Reading an antibody interface with dynein light chain roadblock

Target, dynein light chain roadblock from Drosophilinae: MSAEVEELLKRFQSMKNVTGIVVVDNDGIPIKTTLDYTLTLHYAALMQTVREKARQVVLDLDATNEFTFLRLRTEQNEVMLCPQEDYFIMVIQSPCD

Starting antibody Fv: VH: EVQLVESGGGLVQPGGSLKLSCAASGFTSRVVATNWVRQAPGKGLEWVARILTKRFFEDTYYADSVKDRFTISRDDSKNTAYLQMNNLKTEDTAVYYCAREVFRGPPYWQYWGQGTLVTVSS VL: QTVVTQEPSLTVSPGGTVTLTCGSSTGAVTTGYLPNWVQQKPGQAPRGLIGSTSYRISGTPARFSGSLLGGKAALTLSGVQPEDEAEYYCLLYYPDLDVFGGGTKLTVL

Modelled complex:
């Protein structure tokens, strides 16, 4: 994990309504987090399934396409998945008013 | 395959110190933490401490019963974790196991050592 | 103050089915507690069986299954074998610490 990733985390942490950030490697292993350890593992485990299915959906619709961003909005929060070359960034936000 | 071997146990008087080692052979990038778990004679398992891997900045966690007396650490060059135990008490008498958490989507406690006995008595 | 509660002992006949439970003093057990199950046979080191509620760790026989049941984590053994006689510990994750249950001694008669 590079200094660029750490700087990106600081920027996301300073944005309004961000309640958590988790960075996972391409194997889905958490490598950086703003959440406690247990919650980090829980998000990483659940989102592993979501990101795998999202990627497969994109490829099944068009094999020449690429999964680049997913936003899962719920009544309680929003979880954004941002693929990067060597890792995935998960950003959790509370709803805007 | 990862194997864990604990060492450093022994007999020590109350107030003494002891340093345990947990040496690992083998490697997997999926290990996220090393834990110490103890078992007093005839009793159940008690979680003692956790140290996260370097990607997690080696954050440490301790059970209240050992906080401020025990220090967990790690040395990647030796693939080894340590438990420095200071100001030992008779209730610290136990077999000490190390265990490594693995993450493959779900987290789980896959690797366990065979344990090292610590006896604290006068 | 946090207590993880398991049945102290259970008995099952060979070939039978038994369910061990694991409750938390803080409330109903959810997947967020990442329940783990650990087996320890007499005189041996512990062995991990189940992670994150229901995931069988490599080498865990298929007769072991994990679930949530009635607000508790549950370990079900179907078709119990004599070698399953052991003590079984539940482990729950909390934000600041991990807590083992007191263990369930399973006797196979």
């Amino acid at each position: 994990m590079s200094a660029e990733v750490e700087e990106l985390l600081k920027r996301f942490q300073s944005m309004k309504n961000v309640t958590g950030i988790v960075v996972v490697d391409n194997d889905g292993i958490p490598i950086k987090t703003t959440l406690d350890y247990t919650l980090t593992l829980h998000y990483a485990a659940l989102m592993q399934t979501v990101r795998e299915k999202a990627r497969q959906v994109v490829l099944d619709l068009d094999a020449t396409n690429e999964f680049t961003f997913l936003r899962l909005r719920t009544e309680q929060n929003e979880v954004m998945l941002c693929p990067q070359e060597d890792y995935f960034i998960m950003v959790i936000q509370s709803p805007c008013d | 395959e990862v194997q864990l071997v604990e060492s450093g146990g022994g007999l020590v008087q109350p107030g003494g110190s002891l340093k345990l080692s947990c040496a690992a052979s083998g490697f997997t990038s999926r290990v996220v933490a090393t834990n110490w778990v103890r078992q007093a004679p005839g009793k159940g398992l008690e979680w003692v401490a956790r140290i996260l891997t370097k990607r997690f900045f080696e954050d440490t966690y301790y059970a209240d019963s050992v906080k401020d007396r025990f220090t967990i650490s790690r040395d990647d060059s030796k693939n080894t974790a340590y438990l420095q135990m200071n100001n030992l008490k008779t209730e610290d008498t136990a077999v000490y196991y190390c265990a490594r958490e693995v993450f493959r989507g779900p987290p789980y406690w896959q690797y366990w050592g065979q344990g090292t006995l610590v006896t604290v008595s006068s | 103050q946090t207590v993880v509660t398991q049945e102290p002992s259970l008995t099952v006949s060979p070939g039978g089915t038994v369910t061990l439970t694991c409750g938390s003093s803080t409330g109903a057990v959810t997947t967020g507690y990442l329940p783990n199950w650990v087996q320890q046979k007499p005189g041996q080191a512990p062995r991990g069986l189940i992670g994150s509620t229901s995931y069988r760790i490599s080498g865990t026989p298929a007769r072991f299954s994990g679930s949530l049941l009635g607000g508790k984590a549950a370990l079900t053994l179907s078709g119990v074998q004599p070698e399953d006689e052991a003590e079984y510990y539940c482990l729950l994750y909390y934000p600041d610490l991990d807590v083992f249950g007191g263990g369930t001694k399973l006797t196979v008669l």

The site centres on a target helix bearing Tyr37, Thr38, Thr40, Leu41, His42, Ala44 and Ala45. Beside it lie strand and loop residues, including acidic Asp25, Asp27 and Asp36 and nonpolar Ile29, Pro30 and Ile31. Antibody residues are marked heavy or light and numbered sequentially along each chain.

Every structure and binding outcome here comes from computation, not experiment. Each mutant is built on and compared with the current lead, initially the starting design.

Mutant 1. Is heavy A33V+F56D+F57Y with light P95S tolerated without loss of affinity? Heavy Phe56 rests against target Pro30, Thr33 and Thr40, while the other three residues only graze the target.

Prediction: No, much affinity is lost, and no reliable complex emerges. Putting a charge where an aromatic ring meets target Pro30 is a plausible cause, though the four edits cannot be separated.

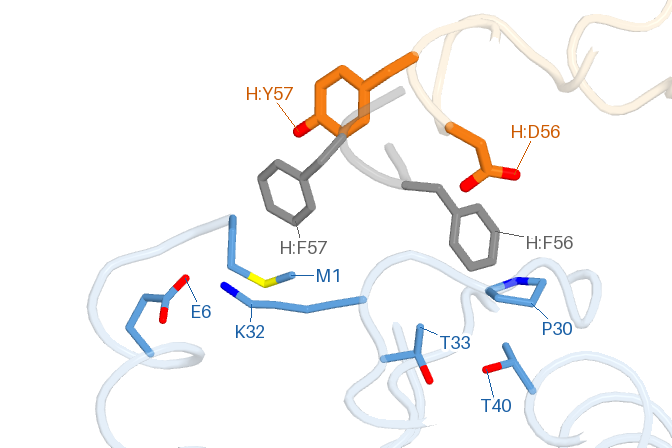
Heavy F56D+F57Y near target Pro30, Lys32, Thr33 and Thr40, with old side chains gray, new ones orange and target residues blue. Each close-up shows one of several predicted models, with close polar atoms joined by dashes; only those that persist from model to model count as bonds in the text.

Mutant 2. What is the binding outcome of heavy R30G+A33I with light L34F+P95S? Heavy Arg30 forms a salt bridge with target Asp27 and touches Ile29, and light Leu34 lies against target Thr38 and His42. The other two make marginal contact.

Prediction: Severely impaired binding, with no dependable pose. Removing the arginine or crowding the helix with phenylalanine could each contribute.

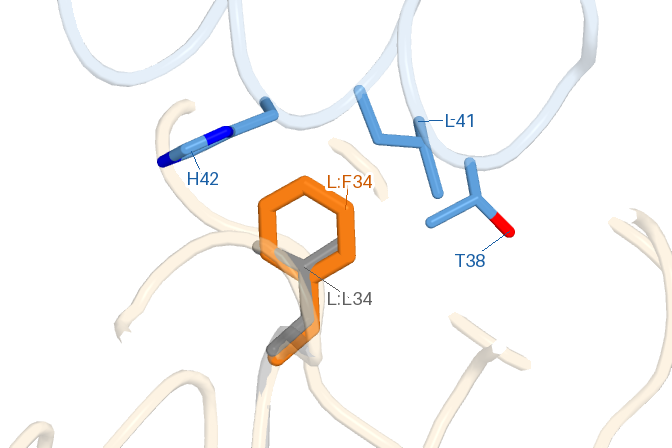
Light L34F, overlaid on the lead's pose, beside target Thr38, Leu41 and His42.

Mutant 3. Is the heavy F57W+P106Q variant a weaker or stronger partner for the target? Heavy Phe57 only brushes target Lys32, as heavy Pro106 does target Ala45.

Prediction: Stronger, it appears, and both edits enter the current lead. Heavy Trp57 settles against target Ile31, Lys32 and Thr33, while heavy Gln106 stays peripheral. Light Pro95 gains contact with target Asp36, although heavy Arg30, Arg55 and Phe56 each lose some packing. The larger indole ring probably reaches surface that phenylalanine cannot, but its effect is not isolated.

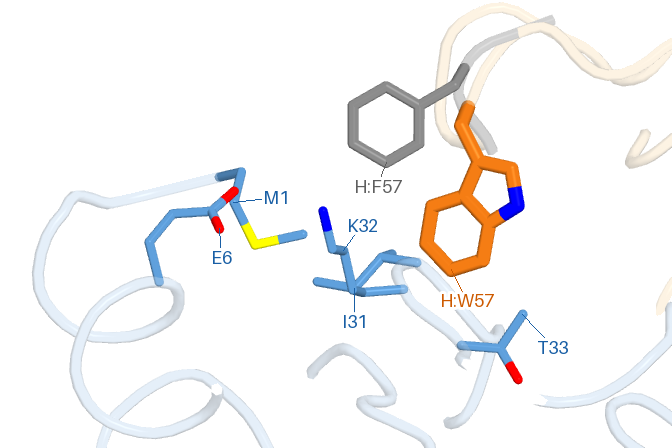
Heavy F57W beside target Ile31, Lys32 and Thr33.

Mutant 4. Does heavy R30S+W57Y+Q106P with light P95S disrupt association with the target? Heavy Arg30 pairs with target Asp27, heavy Trp57 covers target Ile31 to Thr33, heavy Gln106 grazes target Ala45, and light Pro95 meets target Asp36.

Prediction: Yes, association is badly disrupted, leaving no convincing arrangement. Three contacting side chains shrink together, which may remove too much packing.

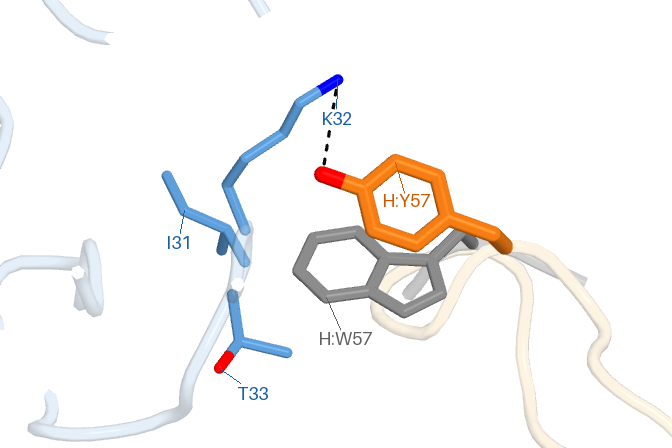
Heavy W57Y beside target Ile31, Lys32 and Thr33.

Mutant 5. How would binding shift if the antibody took on heavy A33K+R55L+W57Q+G105L? Heavy Arg55 forms a salt bridge with target Asp25, and heavy Trp57 lies along the target strand. Heavy Ala33 skims target Tyr37, and heavy Gly105 skims target Ala45 and Gln48.

Prediction: It would likely weaken sharply, and the antibody cannot be placed with confidence. Losing both a charge pair and a broad ring may be responsible, as may fitting a long lysine beside target Tyr37.

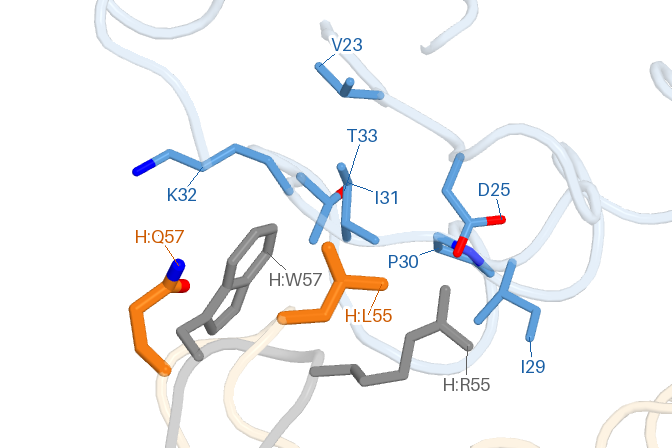
Heavy R55L+W57Q, overlaid on the lead's pose, near target Asp25 and Ile29 to Thr33.

Mutant 6. Is heavy R55S+F56D+W57F+E101D tolerated without loss of affinity? In order, the original residues contact target Asp25, Pro30, the Ile31 to Thr33 strand, and Tyr37, the last through a hydrogen bond.

Prediction: No, affinity falls steeply, with no trustworthy pose. Aspartate keeps the charge of heavy Glu101 but may be too short for its hydrogen bond, while the other edits trim three neighbouring contact residues in CDR-H2.

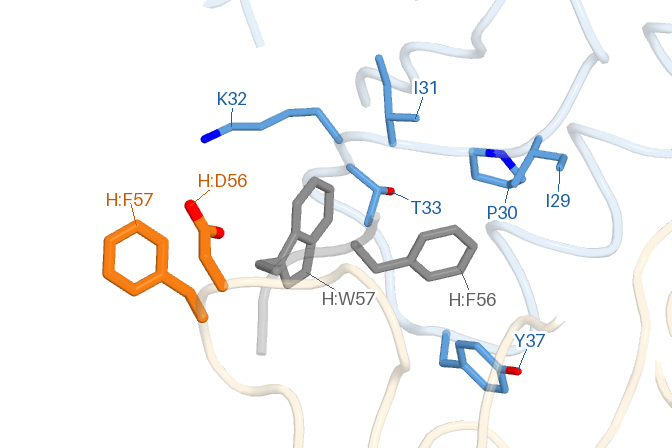
Heavy F56D+W57F, overlaid on the lead's pose, near target Ile29 to Thr33 and Tyr37.

Mutant 7. How is the binding outcome of light T31S+Y93R best characterised? Light Thr31 hydrogen-bonds to target His42, and light Tyr93 leans on target Thr38.

Prediction: Greatly impaired binding, without a settled complex. Serine retains a hydroxyl, so exchanging the aromatic ring for a flexible, charged arginine seems the likelier cause.

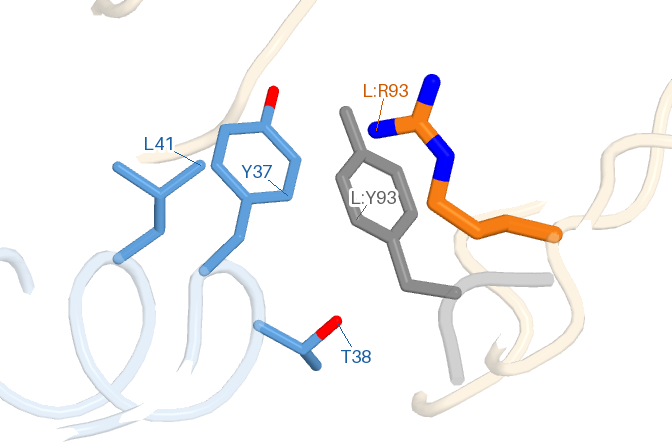
Light Y93R beside target Tyr37, Thr38 and Leu41.

Mutant 8. Is the variant with heavy R30G and light P95S a weaker or stronger partner? Heavy Arg30 pairs with target Asp27, and light Pro95 sits against target Asp36.

Prediction: Much weaker, it appears, and no clear binding mode remains. Beyond any lost contacts, adding glycine and removing proline could loosen two loops, making them costlier to order on binding.

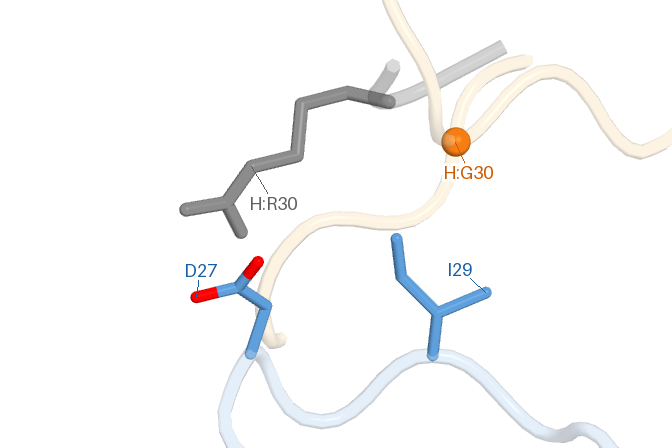
Heavy R30G beside target Asp27 and Ile29.

Mutant 9. Does heavy P107V+W109Y disrupt association? Within CDR-H3, heavy Pro107 touches target Leu41, while heavy Trp109 has no consistent target contact.

Prediction: No, association is promoted, and both edits join the current lead. Heavy Val107 still meets target Leu41, and heavy Tyr109 stays off the target. Heavy Arg55 takes over the salt bridge to target Asp27 from heavy Arg30, and heavy Trp57 trades target Lys32 for Pro30 and Tyr37. Contacts at the edited positions do not explain the gain, which may reflect a reseating of the loops.

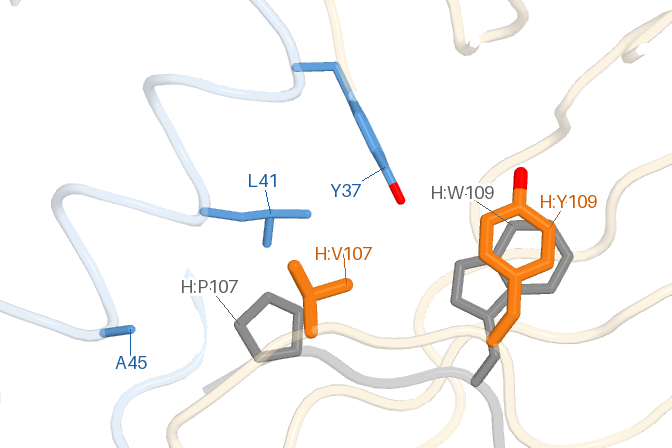
Heavy P107V+W109Y with target Tyr37, Leu41 and Ala45.

Mutant 10. Is heavy V32W with light T31Q+Y94H+D96E tolerated without loss of affinity? Heavy Val32 touches target Leu41, light Thr31 now only brushes target His42, and the light Tyr94 backbone hydrogen-bonds to target Thr38. Light Asp96 bonds to the target Tyr37 backbone, close to the like charge of target Asp36.

Prediction: No, affinity drops heavily, and no credible pose is found. Tryptophan may be too bulky for the valine's space, though the light edits could also disturb the hydrogen bonds.

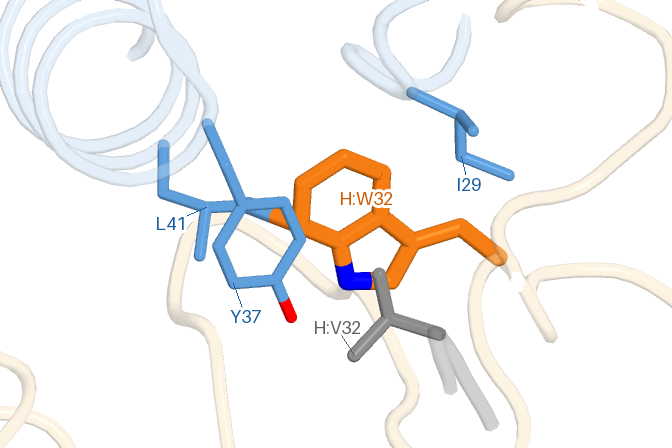
Heavy V32W near target Ile29, Tyr37 and Leu41.

Mutant 11. What binding outcome follows from light L34K+D96Y? Light Leu34 lies against target Thr38 and His42, and light Asp96 contacts target Asp36 and the Tyr37 backbone.

Prediction: Strongly impaired binding. Neither new residue keeps a steady contact, and heavy Arg55 loses both salt bridges, despite some new packing by heavy Val32 and Phe56. Any relief of repulsion near target Asp36 seems outweighed by the lost interactions.

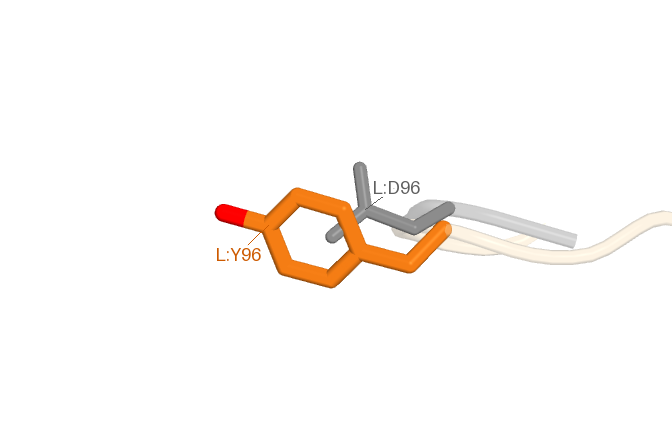
Light D96Y, with the lead overlaid on the mutant's pose.

Mutant 12. Is heavy R50I+E101L with light Y94Q+D96W a weaker or stronger partner? Heavy Arg50 and Glu101 both touch and hydrogen-bond to target Tyr37. Light Asp96 bonds to that residue's backbone, and the light Tyr94 backbone bonds to target Thr38.

Prediction: Far weaker, it appears, with no reliable complex. Isoleucine and leucine side chains cannot hydrogen-bond, so target Tyr37 may be left without the polar partners it needs.

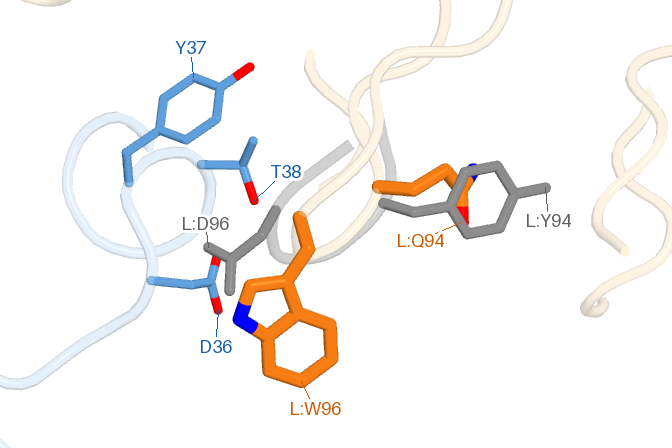
Light Y94Q+D96W beside target Asp36, Tyr37 and Thr38.

Mutant 13. Does heavy S29F+W57Y disrupt association? Heavy Ser29 makes no lasting contact, whereas heavy Trp57 now spans target Pro30, Thr33, Tyr37, Thr40 and Leu41.

Prediction: Yes, severely, and the pose becomes uncertain. Tyrosine probably cannot bridge strand and helix as the indole does, although heavy Phe29 might also distort its own loop.

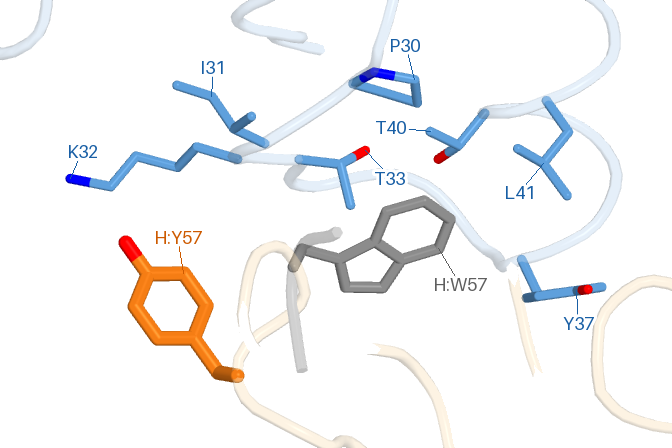
Heavy W57Y, overlaid on the lead's pose, near target Pro30, Thr33, Tyr37, Thr40 and Leu41.

Mutant 14. How would binding shift with heavy L52V+G105L and light T31Q+G32L? Heavy Leu52 rests on target Tyr37, and heavy Gly105 grazes target Ala45. Light Thr31 and Gly32 brush target His42, the glycine also skimming target Thr38.

Prediction: It would probably strengthen, and all four edits pass into the current lead. Light Leu32 presses against target His42 and hydrogen-bonds to it through its own backbone, while the other new residues keep much the same contacts. Heavy Ala33 closes onto target Tyr37, though heavy Phe56, heavy Phe103 and light Leu34 lose some packing. The added hold on target His42 is a likely contributor, but no edit is tested alone.

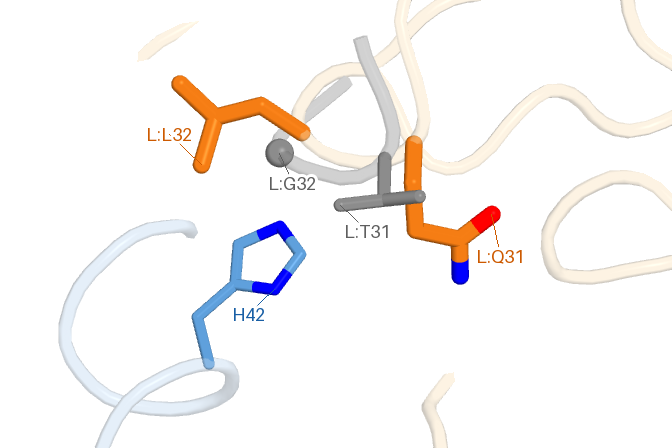
Light T31Q+G32L beside target His42.

Mutant 15. Is heavy R30Y+W57T tolerated without loss of affinity? Heavy Arg30 hydrogen-bonds to the target Asp27 backbone and touches Ile29, while heavy Trp57 reaches from target Pro30 and Thr33 to the helix.

Prediction: No, a great deal of affinity is lost. Heavy Tyr30 and Thr57 scarcely reach target Ile29 and Thr33, respectively. Heavy Phe56 picks up contacts nearby, but heavy Arg50 loses its hydrogen bond to target Tyr37, and heavy Val32 and Ala33 lose their helix packing. Threonine plausibly leaves a gap that its neighbours cannot fully fill.

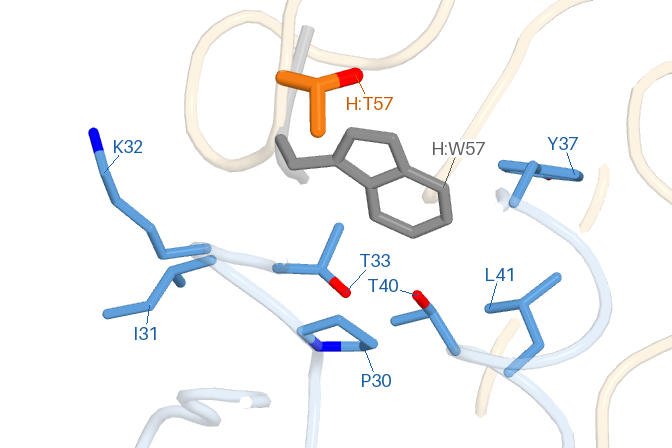
Heavy W57T near target Pro30, Thr33, Tyr37, Thr40 and Leu41.

The best design overall is mutant 14, predicted to bind far better than the start and through a confidently modelled interface. It carries heavy L52V+F57W+G105L+P106Q+P107V+W109Y and light T31Q+G32L.

Final sequence: VH: EVQLVESGGGLVQPGGSLKLSCAASGFTSRVVATNWVRQAPGKGLEWVARIVTKRFWEDTYYADSVKDRFTISRDDSKNTAYLQMNNLKTEDTAVYYCAREVFRLQVYYQYWGQGTLVTVSS VL: QTVVTQEPSLTVSPGGTVTLTCGSSTGAVTQLYLPNWVQQKPGQAPRGLIGSTSYRISGTPARFSGSLLGGKAALTLSGVQPEDEAEYYCLLYYPDLDVFGGGTKLTVL

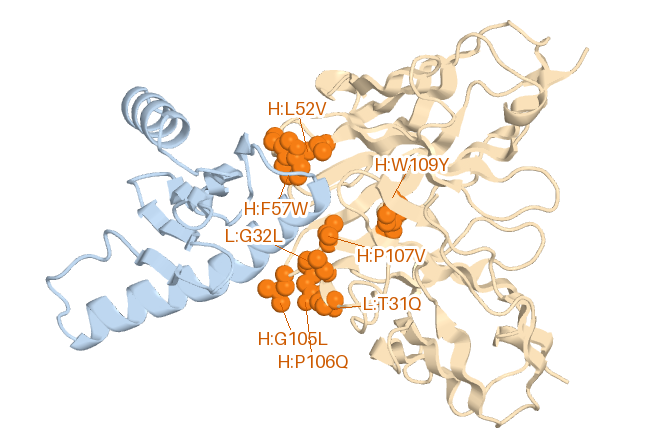
The final complex, with the target pale blue, the antibody pale orange and side chains that differ from the start as orange spheres.

The predictions favor a binder that surrounds target Tyr37 with both polar and nonpolar partners: hydrogen bonds from heavy Arg50 and Glu101, and packing from heavy Ala33, Val52 and Tyr61 and light Tyr93. They favor a broad aromatic, tryptophan, at heavy 57 to span strand and helix. Heavy Phe56 and Phe103 add rings over target Pro30, and compact heavy Val32 and Val107 meet target Leu41.

At the edges, the favored design has arginines at heavy 30 and 55 facing the acidic Asp25 and Asp27 region of the target, and leucines at light 32 and 34 against target His42. Light Tyr94, Pro95 and Asp96 hold the start of the helix through hydrogen bonds involving backbone atoms.

Because every mutant combines edits, the cautions are inferences. The predictions argue against shrinking heavy Trp57, enlarging heavy Val32, removing the polar partners of target Tyr37, replacing light Pro95 with serine, or putting charges in place of heavy Phe56, light Leu34 or light Tyr93.